Side-chain substitutions in a minibinder against an HI0074 family nucleotidyltransferase subunit

The target was the HI0074 family nucleotidyltransferase substrate-binding subunit from uncultured Acidaminococcus sp.

Target sequence: MKDLDNNRLEPLKTAFHQSLTCMQAALSMPLDEDGIVCDALFHRFRLTFDLSEKLLKAILDYEGIEAASPRSAIREAWKLHLITDAEKWLDMQQKRNLTAHTYNESTAREIYRLVKEEYYSLLEELDQRME

Starting minibinder sequence: HRRSRRRRRRRKRIRKPIERIMKENKKFRDAVDKFQSGSSDNSADAADAFPELTKILMEEALKEGPESAKDADYFKLAAEDLVMDALLRR

Predicted structure:
């Protein structure tokens, strides 16, 4: 999207990129037995995902596209080629919500693996398209 | 469950001093006001302010005497998270 620069989009792109960079830094750290690193990663994952939703919504608004629900926003973003895997984006939203609640270690381990192996790359693809 | 309670107590011990400083410490509050008063665009200016505000928060938290050098590393992670919430989440 060549003409996505405006007063609303540029700050969201910058915040999203900064949050994603912090998320990547947490992913590069070894997990500690107290769960501090994992909790930091999940906090950064939640923020990064929430900023991605705001960014996508702002882009859709800029294009004059209304999306009344998270599912429709993801679908419209996919149609614009901003994201590539709408089903994984919906799954990512569900997992983001799980990290906002108390969770046991097996759930944390599974979500950590998904963030590392699948969700980070989805968010990185969006970030690269904003360049 | 004992590991879960130990982790929860350690998280509280790390986060509570930082949260209090963000709320009550004059140096940190003045720094936030300085960055916010000069901008009409919150997200971009907040991202530029992130490293400086995190540094100030870390310096003030360390004055309160973390229990170990390991806690200092954990204070940095928590400070970054809380500053990101304050500046980037709106």
């Amino acid at each position: 999207m060549k003409d996505l620069d405006n007063n609303r989009l540029e700050p969201l792109k910058t915040a999203f990129h900064q949050s994603l960079t912090c998320m990547q830094a947490a992913l590069s750290m070894p997990l500690d037995e107290d769960g501090i690193v994992c909790d930091a990663l999940f906090h950064r994952f939640r923020l990064t995902f929430d900023l991605s939703e705001k960014l996508l919504k702002a882009i859709l608004d800029y294009e004059g596209i209304e999306a009344a629900s998270p599912r429709s926003a993801i679908r419209e973003a996919w149609k614009l080629h901003l994201i590539t895997d709408a089903e994984k984006w919906l799954d990512m939203q569900q997992k983001r919500n799980l990290t906002a609640h108390t969770y046991n270690e097996s759930t944390a381990r599974e979500i950590y693996r998904l963030v590392k192996e699948e969700y980070y790359s989805l968010l990185e693809e969006l970030d690269q398209r904003m360049e | 469950h004992r590991r879960s309670r130990r982790r929860r107590r350690r998280r509280k011990r790390i986060r509570k001093p930082i949260e209090r400083i963000m709320k009550e410490n004059k140096k940190f509050r003045d720094a936030v006001d300085k960055f916010q008063s000069g901008s009409s665009d919150n997200s971009a200016d907040a991202a530029d302010a992130f490293p400086e505000l995190t540094k100030i928060l870390m310096e003030e938290a360390l004055k309160e005497g973390p229990e170990s050098a390991k806690d200092a590393d954990y204070f940095k992670l928590a400070a970054e998270d809380l500053v990101m919430d304050a500046l980037l989440r709106r």

All structures of the complex, and all effects on binding, were computed rather than measured.

The first mutant combined D85S and L88I in the binder's fourth helix, where Asp85 had hydrogen-bonded to target His43 and Leu88 had rested against target Ala15 and Gln18. It was predicted to bind worse than the starting design. The complex could not be modelled reliably, although serine may have been too short to reach the histidine.

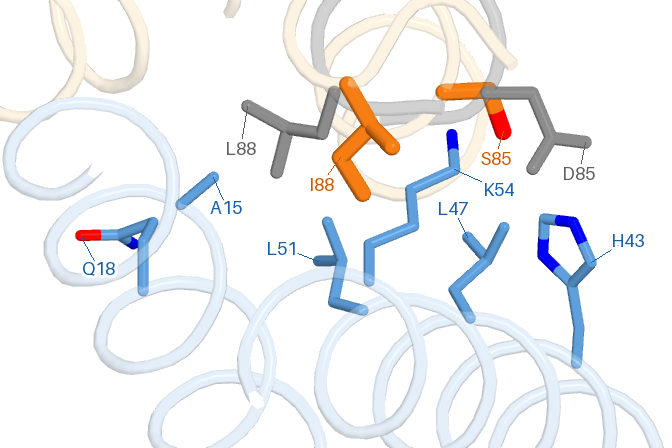
D85S and L88I near target Ala15, Gln18 and His43, with old side chains gray, new ones orange and target residues blue. Each close-up shows one of several predicted models, with close polar atoms joined by dashes; some don't hold up in repeat predictions, and the text doesn't count them.

R11K, F50S and D85H were then made in the starting design. Binder Arg11 had formed a salt bridge with target Asp39, Phe50 had covered target Gln18 and Cys22, and Asp85 had engaged target His43. Predicted binding was far weaker, and no dependable arrangement emerged. Lysine preserved the charge, so the lost aromatic ring or carboxylate seemed the likelier cause.

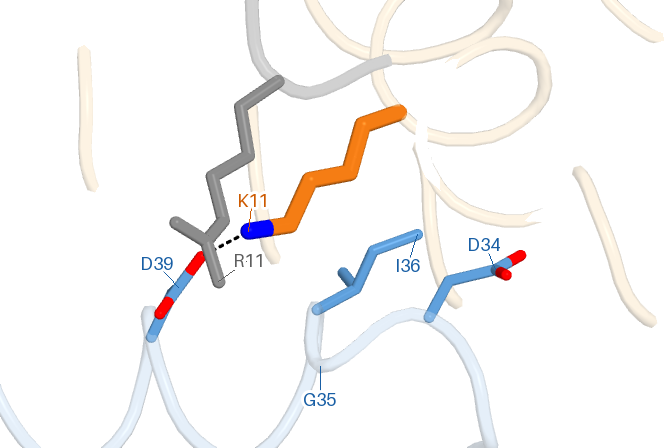
R11K beside target Asp34, Gly35, Ile36 and Asp39.

The next mutant carried R10K, D41L and D81L. Binder Arg10 had paired with target Asp34, the loop residue Asp41 had no stable contact, and Asp81 had lain against target His43 while pairing with target Arg44. Predicted affinity fell sharply, and the binder's position became uncertain. Placing leucine beside a charged arginine was one plausible cost among the three changes.

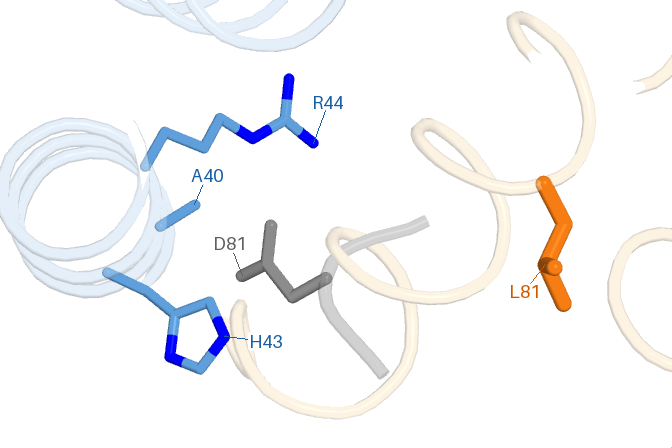
D81L, overlaid on the earlier design's pose, near target Ala40, His43 and Arg44.

R11K was also paired with S43R, altering the first-helix arginine that bridged to target Asp39 and a loop serine that touched target Pro11. This mutant was predicted to bind better and became the running best. Binder Lys11 kept the salt bridge and also met target Gly35 and Ile36, while binder Arg43 reached target Pro11 and Ala15, despite the like charge of target Lys54 nearby. Either added contact could have helped.

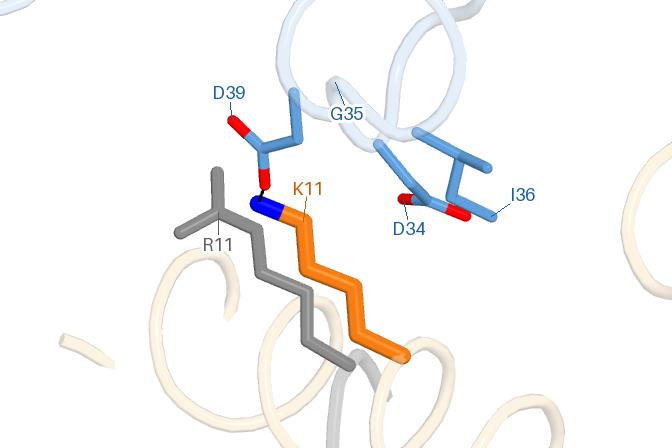
R11K with target Asp34, Gly35, Ile36 and Asp39.

D81I and M84F changed the middle of the fourth helix, where binder Asp81 had met target His43 and Arg44, and Met84 had lain among target Cys22, Arg44 and Leu47. The pair was predicted to impair binding severely. No trustworthy complex was obtained, but isoleucine could not have paired with the arginine, and a rigid ring may have fitted poorly in place of flexible methionine.

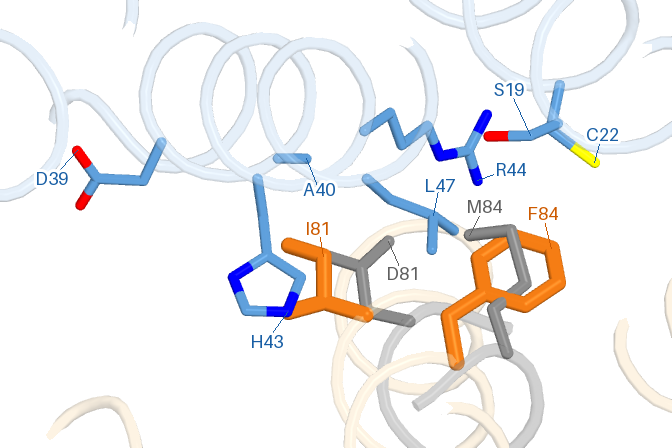
D81I and M84F among target Cys22, His43, Arg44 and Leu47.

Two aromatic binder residues were exchanged in F50W and Y74L. Phe50 had contacted target Gln18 and Cys22, and Tyr74 had leaned on target Asp32 and Ile36. The mutant was predicted to bind much worse than the running best, with no well-defined placement. Tryptophan may have been too bulky, or leucine too small to cover the target surface.

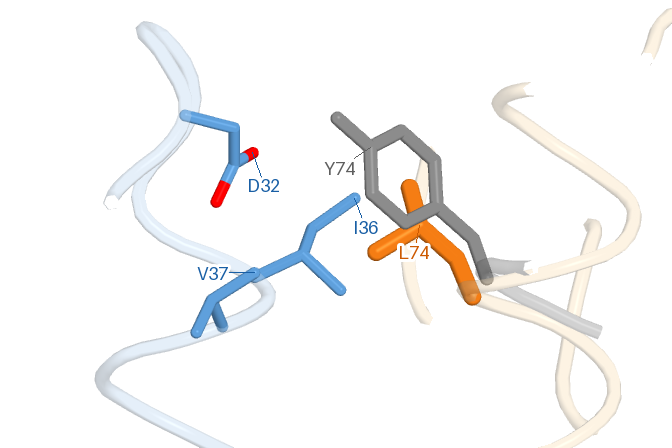
Y74L near target Asp32, Ile36 and Val37.

S40N, in a binder loop, and A46M, in the third helix, replaced residues without lasting target contacts. Predicted affinity was higher, and both were carried forward. Binder Asn40 remained uninvolved, but Met46 extended to target Ala15 and Gln18, and several fourth-helix contacts rearranged. The longer nonpolar side chain probably covered surface that alanine could not reach, although it was not tested alone.

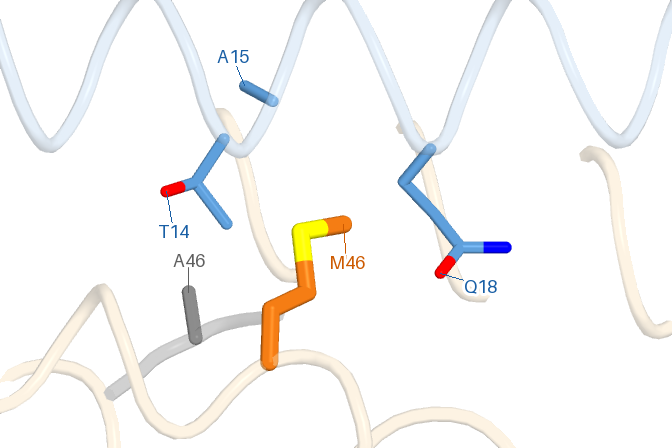
A46M beside target Thr14, Ala15 and Gln18.

The single substitution E80Q altered the fourth-helix glutamate that formed a salt bridge with target Arg44. Predicted binding became far weaker. Binder Gln80 still hydrogen-bonded to the arginine, and since the two side chains are nearly alike in shape, the result pointed to a need for the negative charge itself.

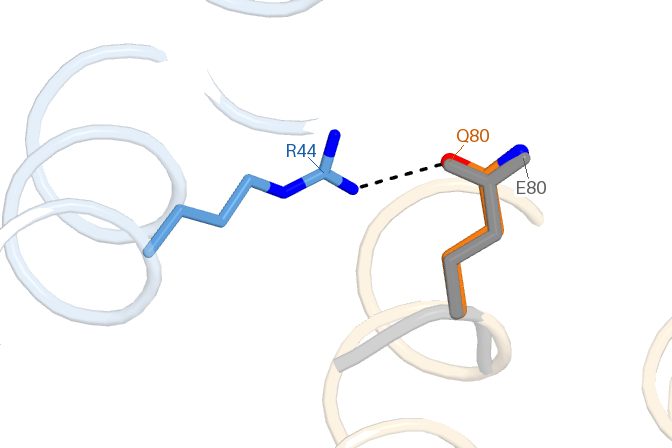
E80Q opposite target Arg44.

Y74D, also made alone, replaced the binder tyrosine lying against target Asp32 and Ile36. It was predicted to impair binding greatly. Binder Asp74 still touched Ile36 but set its carboxylate close to that of Asp32. Repulsion and the loss of the ring presumably outweighed a new salt bridge from binder Lys70 to target Asp32.

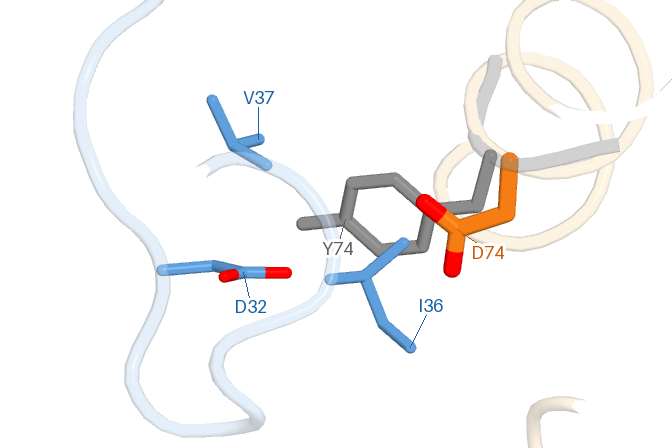
Y74D near target Asp32, Ile36 and Val37.

F50K exchanged the third-helix ring over target Gln18 and Cys22 for a lysine. Predicted affinity was much lower, and the binder could not be placed with confidence. Together with the serine and tryptophan mutants, this suggested that the site suited a nonpolar group of about phenylalanine's size.

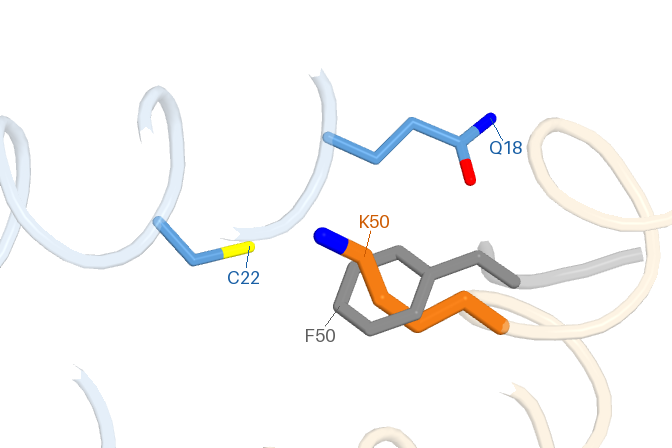
F50K beside target Gln18 and Cys22.

F35H lay in the binder's second helix, where Phe35 had made no persistent target contact. The substitution was predicted to improve binding and joined the running best. Binder His35 made none either, but Met46 now touched target Thr14 and Tyr74 touched target Met29. The effect was apparently indirect, perhaps a shift in how the binder's helices sat together.

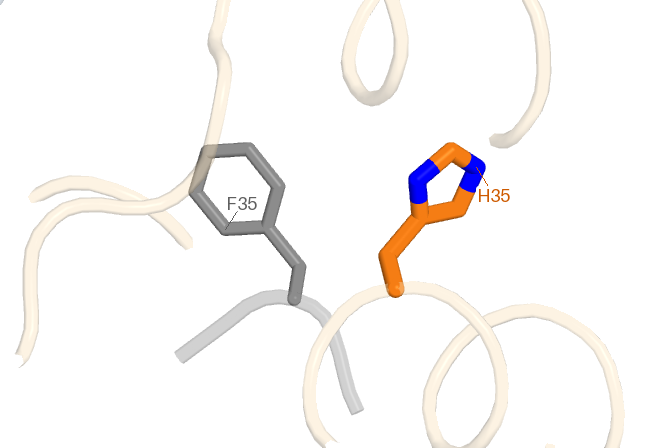
F35H, with no target residue close enough to be drawn.

D73T and E80F were introduced together. Binder Asp73 had only grazed target Met29, whereas Glu80 had paired with target Arg44. The mutant was predicted to bind far worse and yielded no reliable model of the complex. In keeping with E80Q, removal of the charge facing the arginine was the likeliest explanation.

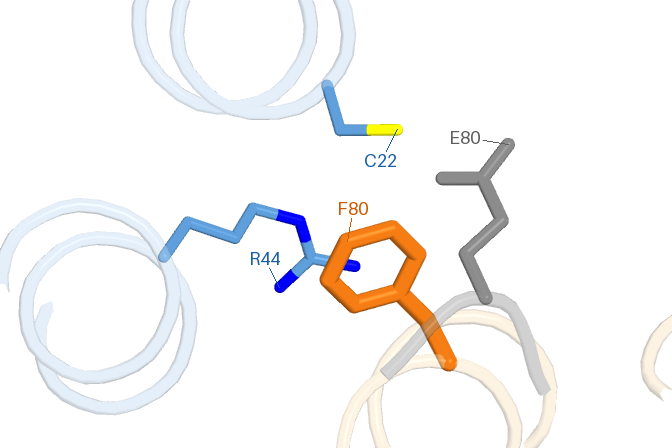
E80F near target Cys22 and Arg44.

A78V, D81N and A86L all fell in the fourth helix. Neither alanine had consistently touched the target, while binder Asp81 had contacted target His43 and formed a salt bridge with target Arg44. Predicted binding was stronger, and all three were retained. Binder Asn81 stayed against His43 and hydrogen-bonded to both Arg44 and the backbone of target Ala40, plausibly because an amide can donate as well as accept. Binder Val78 and Leu86 stayed out of the interface, while Met84 gained target Cys22 and Leu88 gained target Leu51. The contribution of each substitution was not resolved.

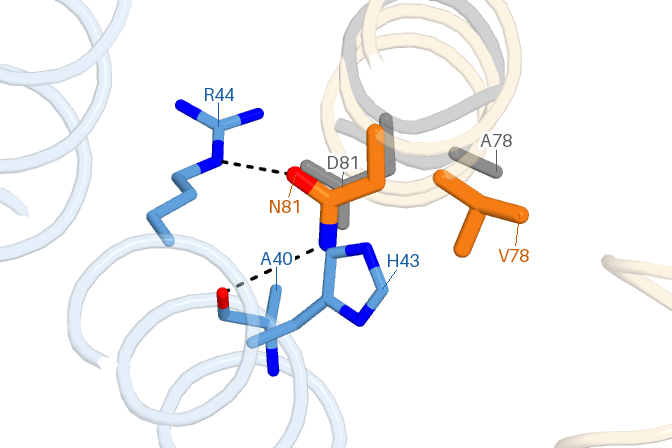
D81N and A78V near target Ala40, His43 and Arg44.

Another mutant combined M22K, Y74D and M84L. Binder Met22 had no regular target partner, Tyr74 by now spanned target Met29, Asp32, Ile36 and Val37, and Met84 touched target Ser19, Cys22 and Leu47. Predicted affinity was lower than that of the running best. Binder Lys22 made no steady contact, Asp74 approached the like charges of target Asp32 and Asp34, and Leu84 met only target Cys22 and Arg44. Given its earlier effect alone, Y74D probably accounted for much of the loss.

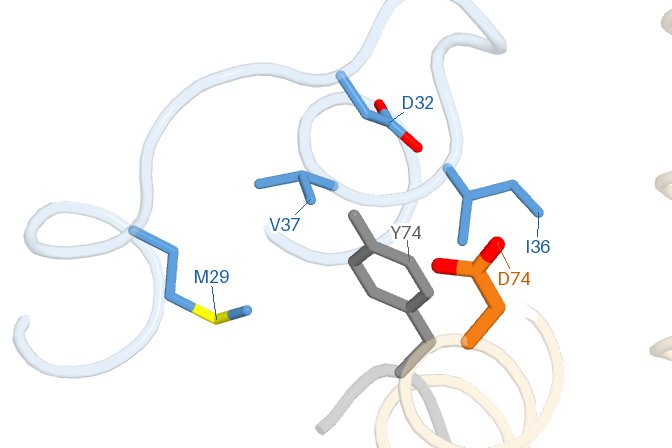
Y74D among target Met29, Asp32, Ile36 and Val37.

F75Y was combined with E80Q, changing a binder phenylalanine outside the interface and the glutamate paired with target Arg44. The combination was predicted to impair binding. Binder Tyr75 found no target partner, and Gln80 again offered a hydrogen bond in place of the salt bridge, which was the probable cost.

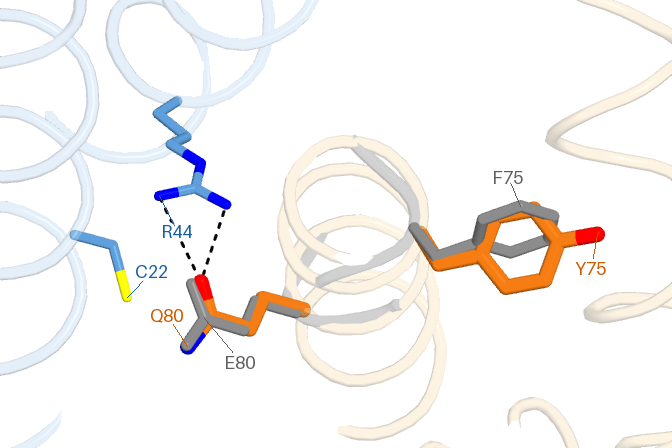
E80Q and F75Y near target Cys22 and Arg44.

In R43P and M46L, the binder's loop arginine had by this stage lost stable contact with the target, whereas Met46 lay across target Thr14, Ala15 and Gln18. This mutant was predicted to bind worse. Binder Pro43 touched target Pro11, but Leu46 no longer reached target Thr14, and Leu88 lost target Leu51. Leucine's shorter reach or a stiffer loop could have been responsible.

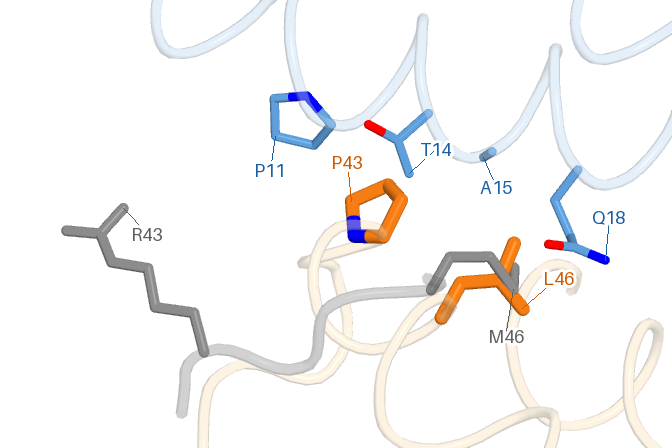
M46L and R43P near target Pro11, Thr14, Ala15 and Gln18.

L77R and N81Q altered successive turns of the fourth helix. Binder Leu77 had nestled among target Ala26, Met29, Val37 and Ala40, and Asn81 had touched target His43 and hydrogen-bonded to target Ala40 and Arg44. Predicted binding was far weaker, with no credible arrangement of the complex. Arginine probably suited the nonpolar patch poorly, and the longer glutamine may have misplaced its amide.

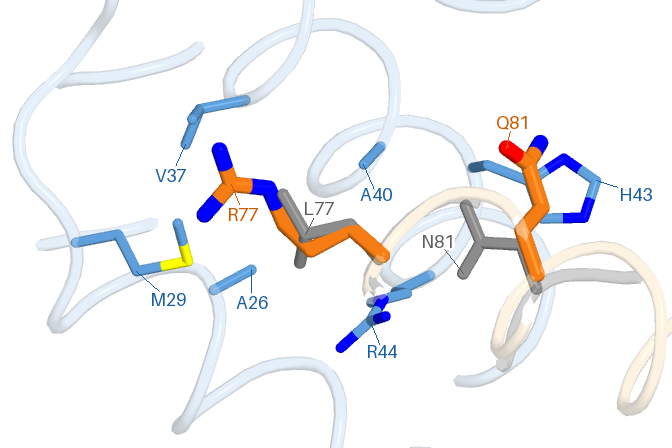
L77R and N81Q, overlaid on the earlier design's pose, near target Met29, Val37, Ala40 and Arg44.

The best design overall therefore carried R11K, F35H, S40N, S43R, A46M, A78V, D81N and A86L. It had a confidently modelled interface and was predicted to bind far better than the starting design.

Final minibinder sequence: HRRSRRRRRRKKRIRKPIERIMKENKKFRDAVDKHQSGSNDNRADMADAFPELTKILMEEALKEGPESAKDADYFKLVAENLVMDLLLRR

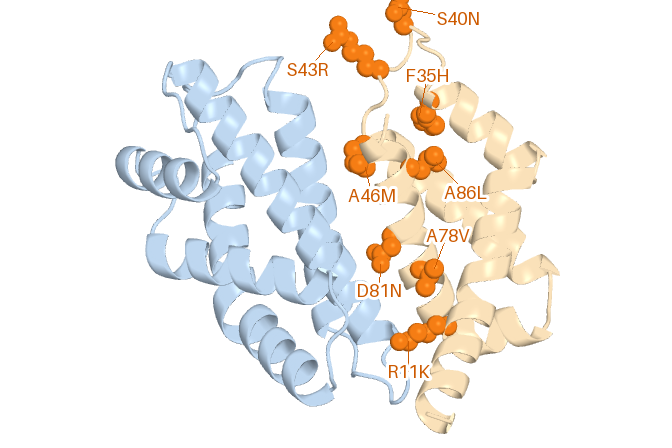
The final complex, with the target pale blue, the binder pale orange and side chains that differ from the start as orange spheres.

The predictions favored a binder whose fourth helix carried most of the interface. Its Tyr74 and Leu77 covered the largely nonpolar patch around target Met29 and Val37, while Met84 and Leu88 met target Cys22, Leu47 and Leu51. Target Arg44 was best served by a negative charge at binder position 80 and a short polar side chain at 81, and target His43 by the hydrogen bond from binder Asp85. In the third helix, the models favored methionine at 46 and phenylalanine at 50 against the target surface from Thr14 to Cys22. In the first, positive charges at 10 and 11 complemented target Asp34 and Asp39.

The clearest changes to avoid, each tested alone, were neutralizing binder Glu80, putting an acid at 74 and putting lysine at 50. Combined substitutions also argued, less directly, against a charge at 77, a nonpolar side chain at 81 and replacing Met84 or Asp85.